# A nanobody against a bacterial lysozyme inhibitor domain

The surface this nanobody covers is a patch of beta strands and neighbouring loops, with hydrophobic side chains set among charged ones. It belongs to a bacterial C-type lysozyme inhibitor domain-containing protein. All structures and binding changes here come from a computer model judging predicted interfaces, and none is measured.

Target sequence: MKKFLVSSLAAFAAVAMLSGCHAHKSESANKAQITKSEAEVIKFTGVNDPKYVVRLSSTDKFNTAVLEDSKGHKINLKNAVTASGVRLANDDIGTEITFKRGEGILNLAKGGEDIFLRYDE

Starting nanobody: QVQLVEYGGGSVQAGGYLRLSCVASGSSSSFYKMGWYRQAPGKERELVASINFFRDAEYADSVKGRFTISRDNAKNTVYLQMNSLKPEDTAVYYCAARPSRSSLPYYWGQGTQVTVSS

Backbone model:
């Protein structure tokens, strides 16, 4: 039985974003806007453990994102419904992060502990 | 052991102000929701105001525009600024904290008396 570590994320994300962005934007007023896709990164630190670091990166304005933490987790997330702020989730493993106004809450697994975070807006 | 301790209660003339604070201590340093409840003699305990970790606040209709809840997440402290106090605000005020979005129960402080004389 083969283990699936989804290491194909970077390849798929890069190709999809280049194709989608180019096709969607190039109608009339803006001549071939060649936009270098750069990651937006939010760095969080643990409220209860300042050595705990989370980096949340996205190249599509947080429609999707990659979460990496200082304990070796790397998790793909998608934008998800929320009443307030921004919520990103991975429904397969139950990871979710919600953030607003310099505060964040991370759950690494369904039913897991709330990990309180802060970031600079 | 989570402990909530209220400060800032006391007596004041109608139209005056008080500021309550509640400091949470114990093994957990942050809480998803903190709030203030009050109980007057012969009445049921009622919500006054609550605030979540993202600082979204909710207020009882009877205190909207007069009371302001805030929190300092670094200090595990919640505040209640009470302006334009009325005699009907007289009660024991209790701090409450809920540790996570998915967990129950609330933790409670021992309460602090607020007395507003006309």
């Amino acid at each position: 039985m083969k283990k699936f570590l989804v290491s194909s994320l970077a390849a798929f994300a890069a190709v999809a974003m280049l194709s989608g962005c180019h096709a969607h934007k190039s109608e009339s007023a803006n001549k071939a806007q060649i936009t270098k896709s750069e990651a937006e990164v939010i760095k969080f630190t643990g409220v209860n453990d300042p050595k705990y670091v989370v980096r949340l990166s996205s190249t599509d304005k947080f429609n999707t994102a990659v979460l990496e933490d200082s304990k070796g987790h790397k998790i793909n997330l998608k934008n998800a419904v929320t009443a307030s702020g921004v919520r990103l989730a991975n429904d397969d493993i139950g990871t979710e992060i919600t953030f607003k106004r310099g505060e964040g809450i991370l759950n690494l697994a369904k039913g897991g502990e709330d990990i309180f975070l802060r970031y600079d807006e | 052991q989570v402990q909530l301790v209220e400060y800032g209660g006391g007596s004041v003339q109608a139209g005056g102000y008080l500021r309550l604070s509640c400091v949470a201590s114990g093994s957990s340093s942050s809480f998803y929701k903190m709030g203030w409840y009050r109980q007057a003699p012969g009445k049921e305990r009622e919500l006054v105001a609550s605030i979540n970790f993202f600082r979204d606040a909710e207020y009882a209709d009877s205190v909207k525009g007069r009371f302001t809840i805030s929190r300092d997440n670094a200090k595990n402290t919640v505040y209640l600024q009470m302006n334009s106090l009325k005699p009907e605000d007289t009660a024991v005020y209790y701090c409450a904290a809920r540790p996570s979005r998915s967990s129950l129960p609330y933790y409670w402080g021992q309460g602090t008396q607020v007395t507003v004389s006309s």

Numbering is sequential along each chain, without an antibody scheme. Mutations are always in the binder, and each mutant is built on and compared with the template, the best design so far.

## CDR3 and the target's Asp114

Problem: Glutamine goes in place of Ser100, which grazes target Asp114, and serine in place of Arg101, which contacts target Glu96, Thr98, Ile105, Asn107 and Asp114. Is predicted binding worse?

Solution: No, it is better, and this mutant becomes the template. Gln100 packs against Asp114 and hydrogen-bonds to its backbone. Ser101 keeps a backbone bond to Asp114 and adds another hydrogen bond. This paired grip may outweigh arginine's lost contacts, including a salt bridge to Glu96.

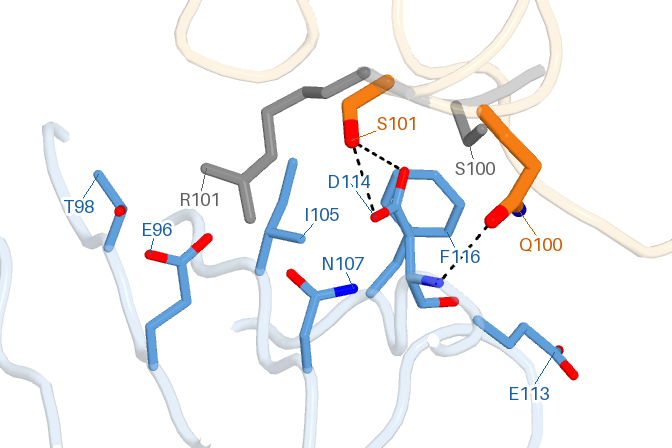
Glutamine at 100 and serine at 101 near target Glu96 and Asp114, with old side chains gray, new ones orange and target residues blue. These views use one predicted model apiece and draw its polar contacts as dashes; some don't hold up in repeat predictions, and the text doesn't count them.

## CDR1, CDR2 and the face around Ile105

Problem: Tyr32 rests on target Ile105, while Arg55 salt-bridges target Glu103 and bonds to target Arg101's backbone. How do aspartate in place of Tyr32 and serine in place of Arg55 affect the computed favourability of binding?

Solution: It falls steeply, and no reliable pose emerges. Plausibly, a carboxylate suits Ile105 poorly, and serine cannot supply the salt bridge.

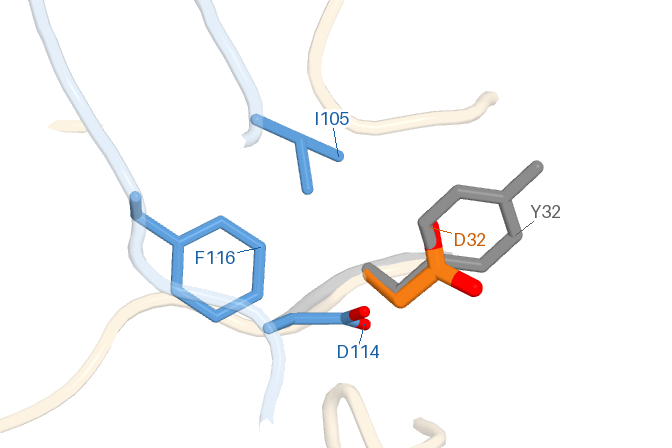
Aspartate at 32, overlaid on the template's pose, near target Ile105 and Phe116.

Problem: Say we engineer threonine in place of Phe54, which lies across target Thr98 to Lys100 and Glu103 to Ile105, and tyrosine in place of Arg55, the partner of Glu103. Predicted gain, loss or no change?

Solution: A large loss, with no trustworthy docking. Removing a broad ring and a complementary charge together probably undermines CDR2.

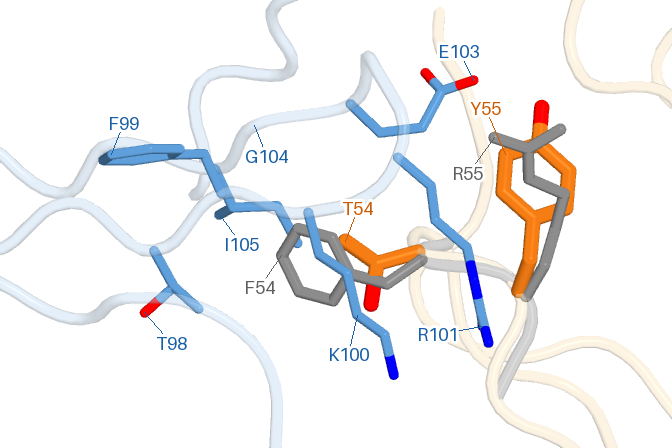
Threonine at 54 and tyrosine at 55, overlaid on the template's pose, near target Lys100, Glu103 and Ile105.

Problem: Ser30 packs against target Phe116 and bonds through its backbone to target Asn48; Phe31 only brushes Phe116. With arginine in place of Ser30 and tyrosine in place of Phe31, would you expect a stronger or weaker binder?

Solution: Much weaker in the model, which cannot place it confidently. Arginine may crowd Phe116, though tyrosine could also be responsible.

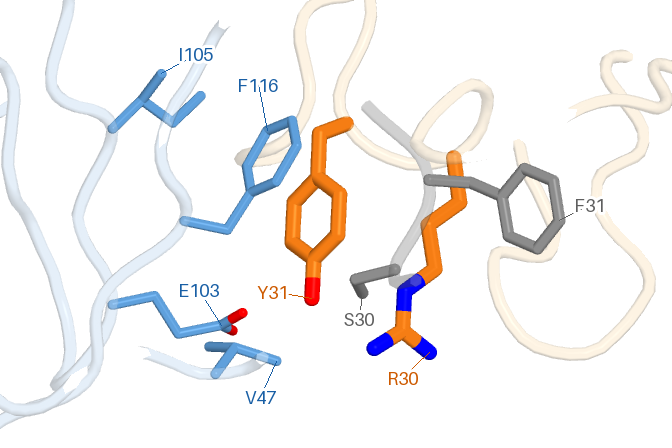
Arginine at 30 and tyrosine at 31 near target Val47 and Phe116.

Problem: Is predicted binding worse with alanine in place of Ser30, beside target Asn48 and Phe116, and tryptophan in place of Tyr32, on target Ile105?

Solution: Yes, far worse, and the pose is unresolved. The larger ring may not fit, or serine's hydroxyl may matter.

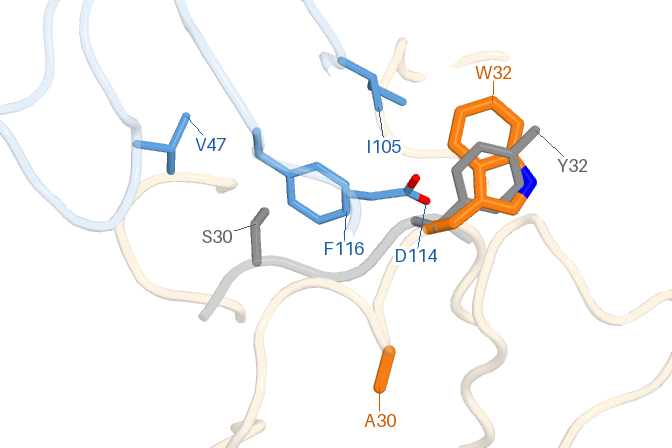
Alanine at 30 and tryptophan at 32 near target Ile105 and Phe116.

Problem: Phe31 and CDR3's Pro99 each skim target Phe116. What do leucine in place of Phe31 and phenylalanine in place of Pro99 do to the computed favourability of binding?

Solution: It drops sharply, leaving no dependable pose. Such faint contacts do not explain this; perhaps proline's rigid ring shapes CDR3.

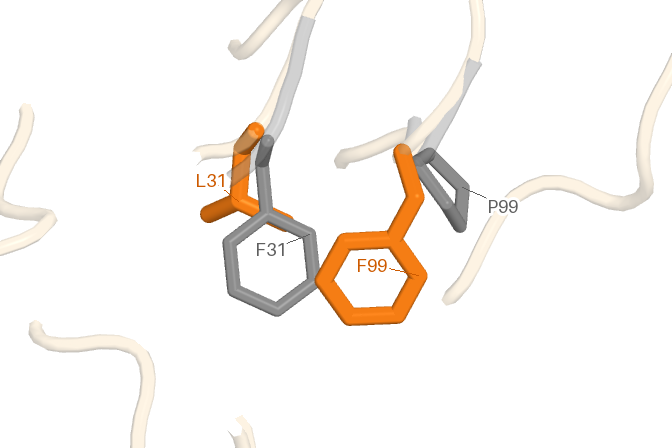
Leucine at 31 and phenylalanine at 99, with no target residue close enough to draw.

Problem: Phe53 covers target Glu103, Ile105 and Phe116, next to Phe54's broad footprint. Say we put leucine in place of Phe53 and glycine in place of Phe54. Predicted gain or loss?

Solution: A large loss, without a convincing pose. Both mutants lacking Phe54 fare badly, suggesting that its ring is an anchor, although neither changes it alone.

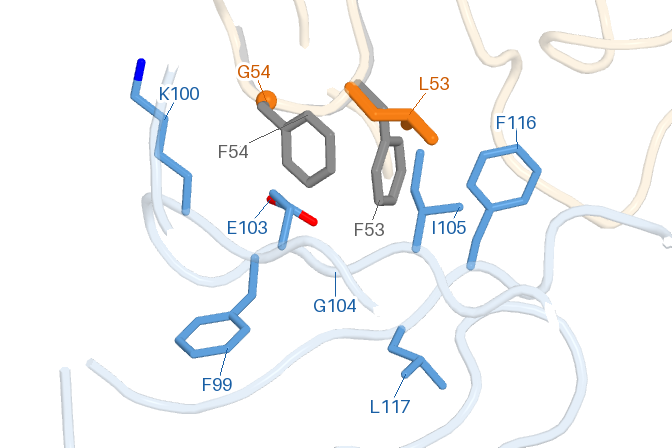
Leucine at 53 and glycine at 54, overlaid on the template's pose, near target Glu103, Ile105 and Phe116.

## CDR3 beside Glu96

Problem: Neither Ser102 nor Leu104 touches the target consistently. Would arginine in place of Ser102 and proline in place of Leu104 make the modelled binder stronger or weaker?

Solution: Stronger, and both mutations enter the template. Arg102 forms a salt bridge with target Glu96, the acid that binder Arg101 originally engaged. Pro104 still makes no steady contact but may stiffen the loop, so either could contribute.

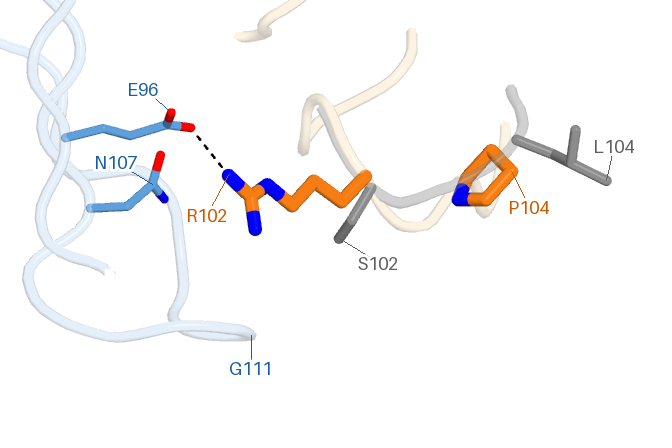
Arginine at 102 and proline at 104 near target Glu96 and Asn107.

## The loops around Asn48 and Phe116

Problem: Ser29 hydrogen-bonds to target Asn48, and Pro99 grazes target Phe116. Is predicted binding worse with lysine in place of Ser29 and aspartate in place of Pro99?

Solution: Yes, it is worse. Lys29 merely brushes Asn48, and Ser30 loses its backbone bond there. Asp99 sits at the fringe of Phe116 and target Asp114, where like charges may repel.

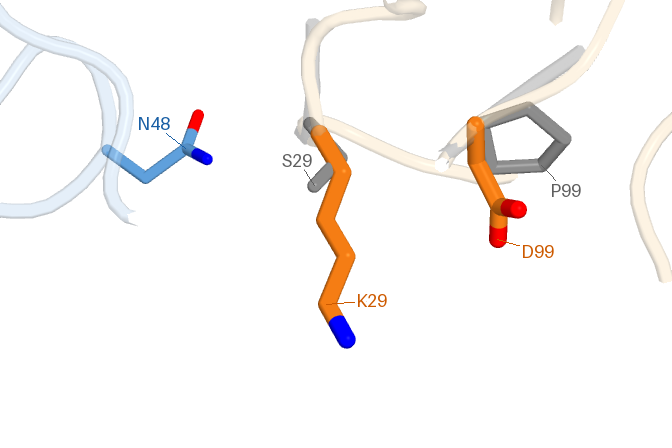
Lysine at 29 and aspartate at 99, with target Asn48.

Problem: Tyr32 now lies against target Ile105 and Phe116, and Phe53 against both plus Glu103. How does computed favourability respond to phenylalanine in place of Tyr32 and tyrosine in place of Phe53?

Solution: It goes down. Tyr53 keeps its packing and gains a hydrogen bond to target Leu117's backbone, but Phe32 retains only Ile105, and Ser30's bond to Asn48 disappears. The new bond apparently fails to compensate.

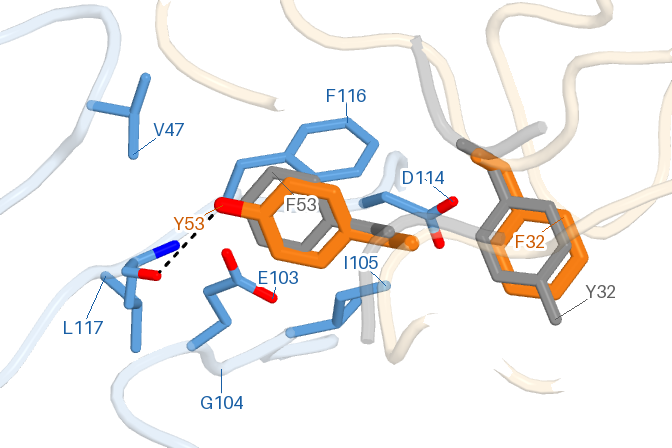
Phenylalanine at 32 and tyrosine at 53 near target Ile105, Phe116 and Leu117.

Problem: Say we engineer leucine in place of Ser29, the partner of target Asn48, and arginine in place of Pro99, at the edge of target Phe116. Predicted gain or loss?

Solution: A large loss, with no settled pose. Leucine's side chain cannot hydrogen-bond, and replacing proline may loosen CDR3.

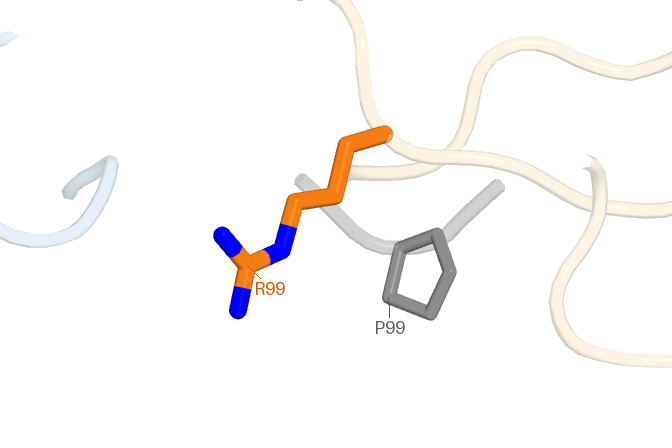
Arginine at 99, overlaid on the template's pose, with no target residue close enough to draw.

Problem: Take methionine in place of both Phe31 and Pro99, each in marginal contact with target Phe116. Is the expected binding stronger or weaker?

Solution: Weaker. Both methionines stay peripheral, with Met99 also grazing target Asp114, and Ser30 lets go of Asn48. Flexible side chains may support the loops less well.

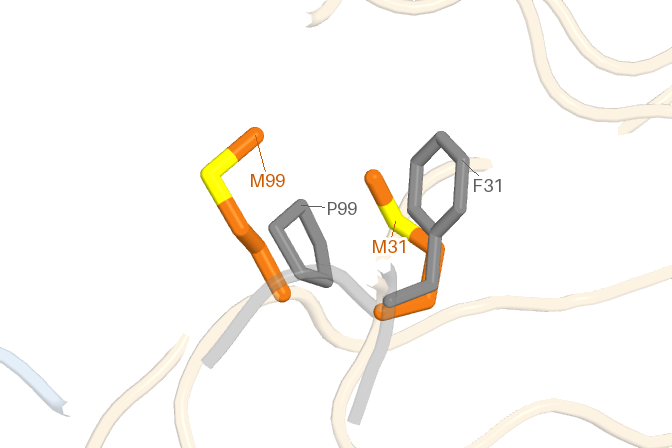
Methionines at 31 and 99, with no target residue close enough to draw.

## CDR3 between Glu96 and Asp114

Problem: Ser101 hydrogen-bonds to target Asp114, and Arg102 pairs with target Glu96. Is predicted binding worse with leucine in place of Ser101 and tryptophan in place of Arg102?

Solution: Yes, far worse, with no credible pose. Hydrophobic bulk is probably a poor match for two carboxylates.

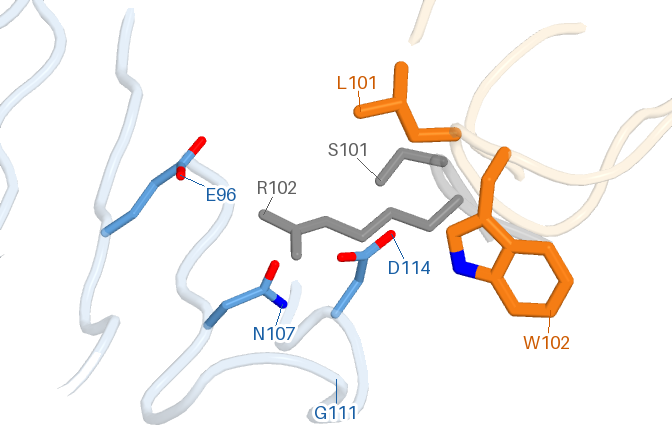
Leucine at 101 and tryptophan at 102 near target Glu96 and Asp114.

Problem: Ser29 bonds to target Asn48, and Ser101 to target Asp114. How is computed favourability affected by phenylalanine in place of Ser29 and arginine in place of Ser101?

Solution: It declines, and the binder shifts. Phe29 finds no steady partner; Arg101 packs on target Gly111 and Gly112, keeping only its backbone bond to Asp114. Phe31 gains packing on target Val47 and Phe116, and Gln100 on Ile105, but Ser30 and Tyr32 lose their holds. The larger residues may unseat CDR1.

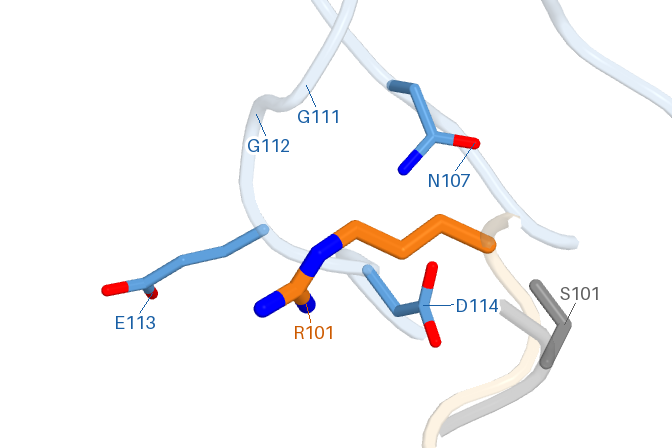
Arginine at 101 near target Gly111, Gly112 and Asp114.

## Positions facing Phe116

Problem: Phe31 skims target Phe116, while Phe53 packs against Glu103, Ile105 and Phe116. Say we put isoleucine in place of Phe31 and valine in place of Phe53. Predicted gain or loss?

Solution: A gain, and this mutant becomes the template. Ile31 remains peripheral, and Val53 keeps Ile105 and Phe116. Ser30's bond to Asn48 and Arg55's bond to target Arg101 both vanish, so neither seems essential. The contacts do not explain the gain; compact, branched side chains may simply fit better.

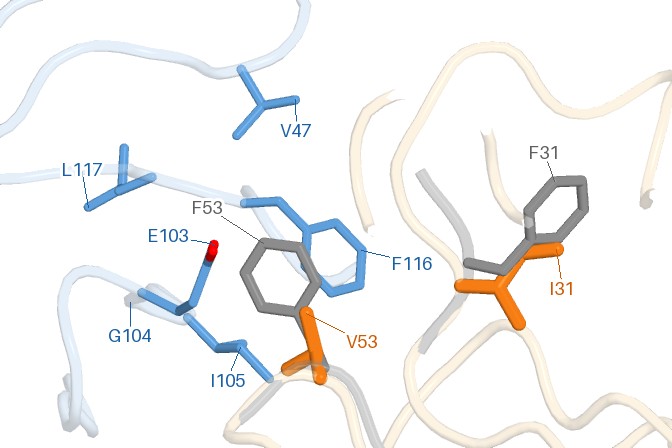
Isoleucine at 31 and valine at 53 near target Ile105 and Phe116.

Problem: Ile31 grazes target Phe116, and Glu58 has no lasting target contact. Would phenylalanine in place of Ile31 and asparagine in place of Glu58 make the modelled binder stronger or weaker?

Solution: Weaker, with essentially unchanged contacts at both positions. This hints that isoleucine helps at 31, but the mutation at 58 clouds that inference.

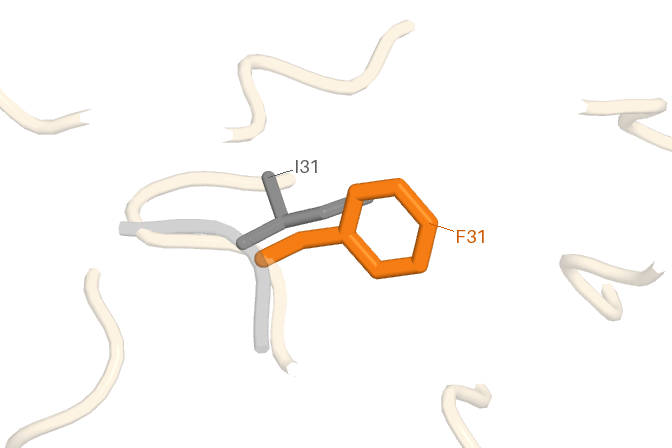
Phenylalanine at 31, with no target residue close enough to draw.

## The whole interface

The best design carries Ile31, Val53, Gln100, Ser101, Arg102 and Pro104. It is predicted to bind far better than the start, with a confidently modelled interface.

Final nanobody: QVQLVEYGGGSVQAGGYLRLSCVASGSSSSIYKMGWYRQAPGKERELVASINVFRDAEYADSVKGRFTISRDNAKNTVYLQMNSLKPEDTAVYYCAARPQSRSPPYYWGQGTQVTVSS

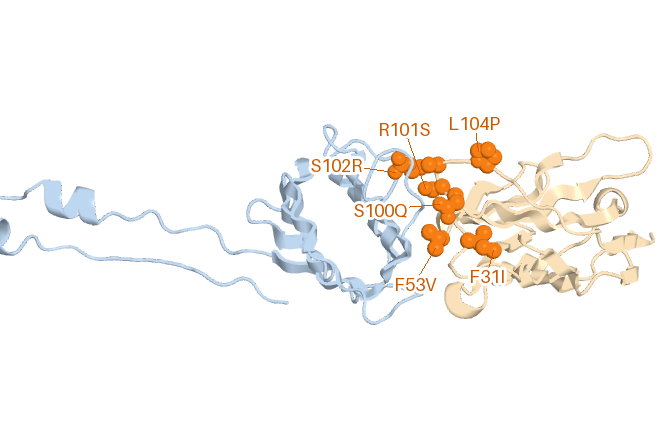
The final complex, with the target pale blue, the binder pale orange and side chains that differ from the start as orange spheres.

The predictions favor hydrophobic cover for target Ile105 and Phe116: a broad ring at binder position 54, tyrosine at 32 and compact valine at 53, flanked by small Ser30. Around this core they favor complementary polar groups. Binder Arg55 and framework Asn73 meet target Glu103, while binder Asp56 meets target Ser84, Lys100 and Arg101.

In CDR3, they favor Gln100 and Ser101 hydrogen-bonding to target Asp114, and arginine at 102, which in the final model engages target Asn107 instead of Glu96.

Since every mutation comes paired, the warnings are tentative. The predictions discourage shrinking Phe54, removing Arg55's charge, enlarging Ser29, replacing Tyr32 or Pro99, and facing the target's acids with hydrophobic bulk at 101 and 102.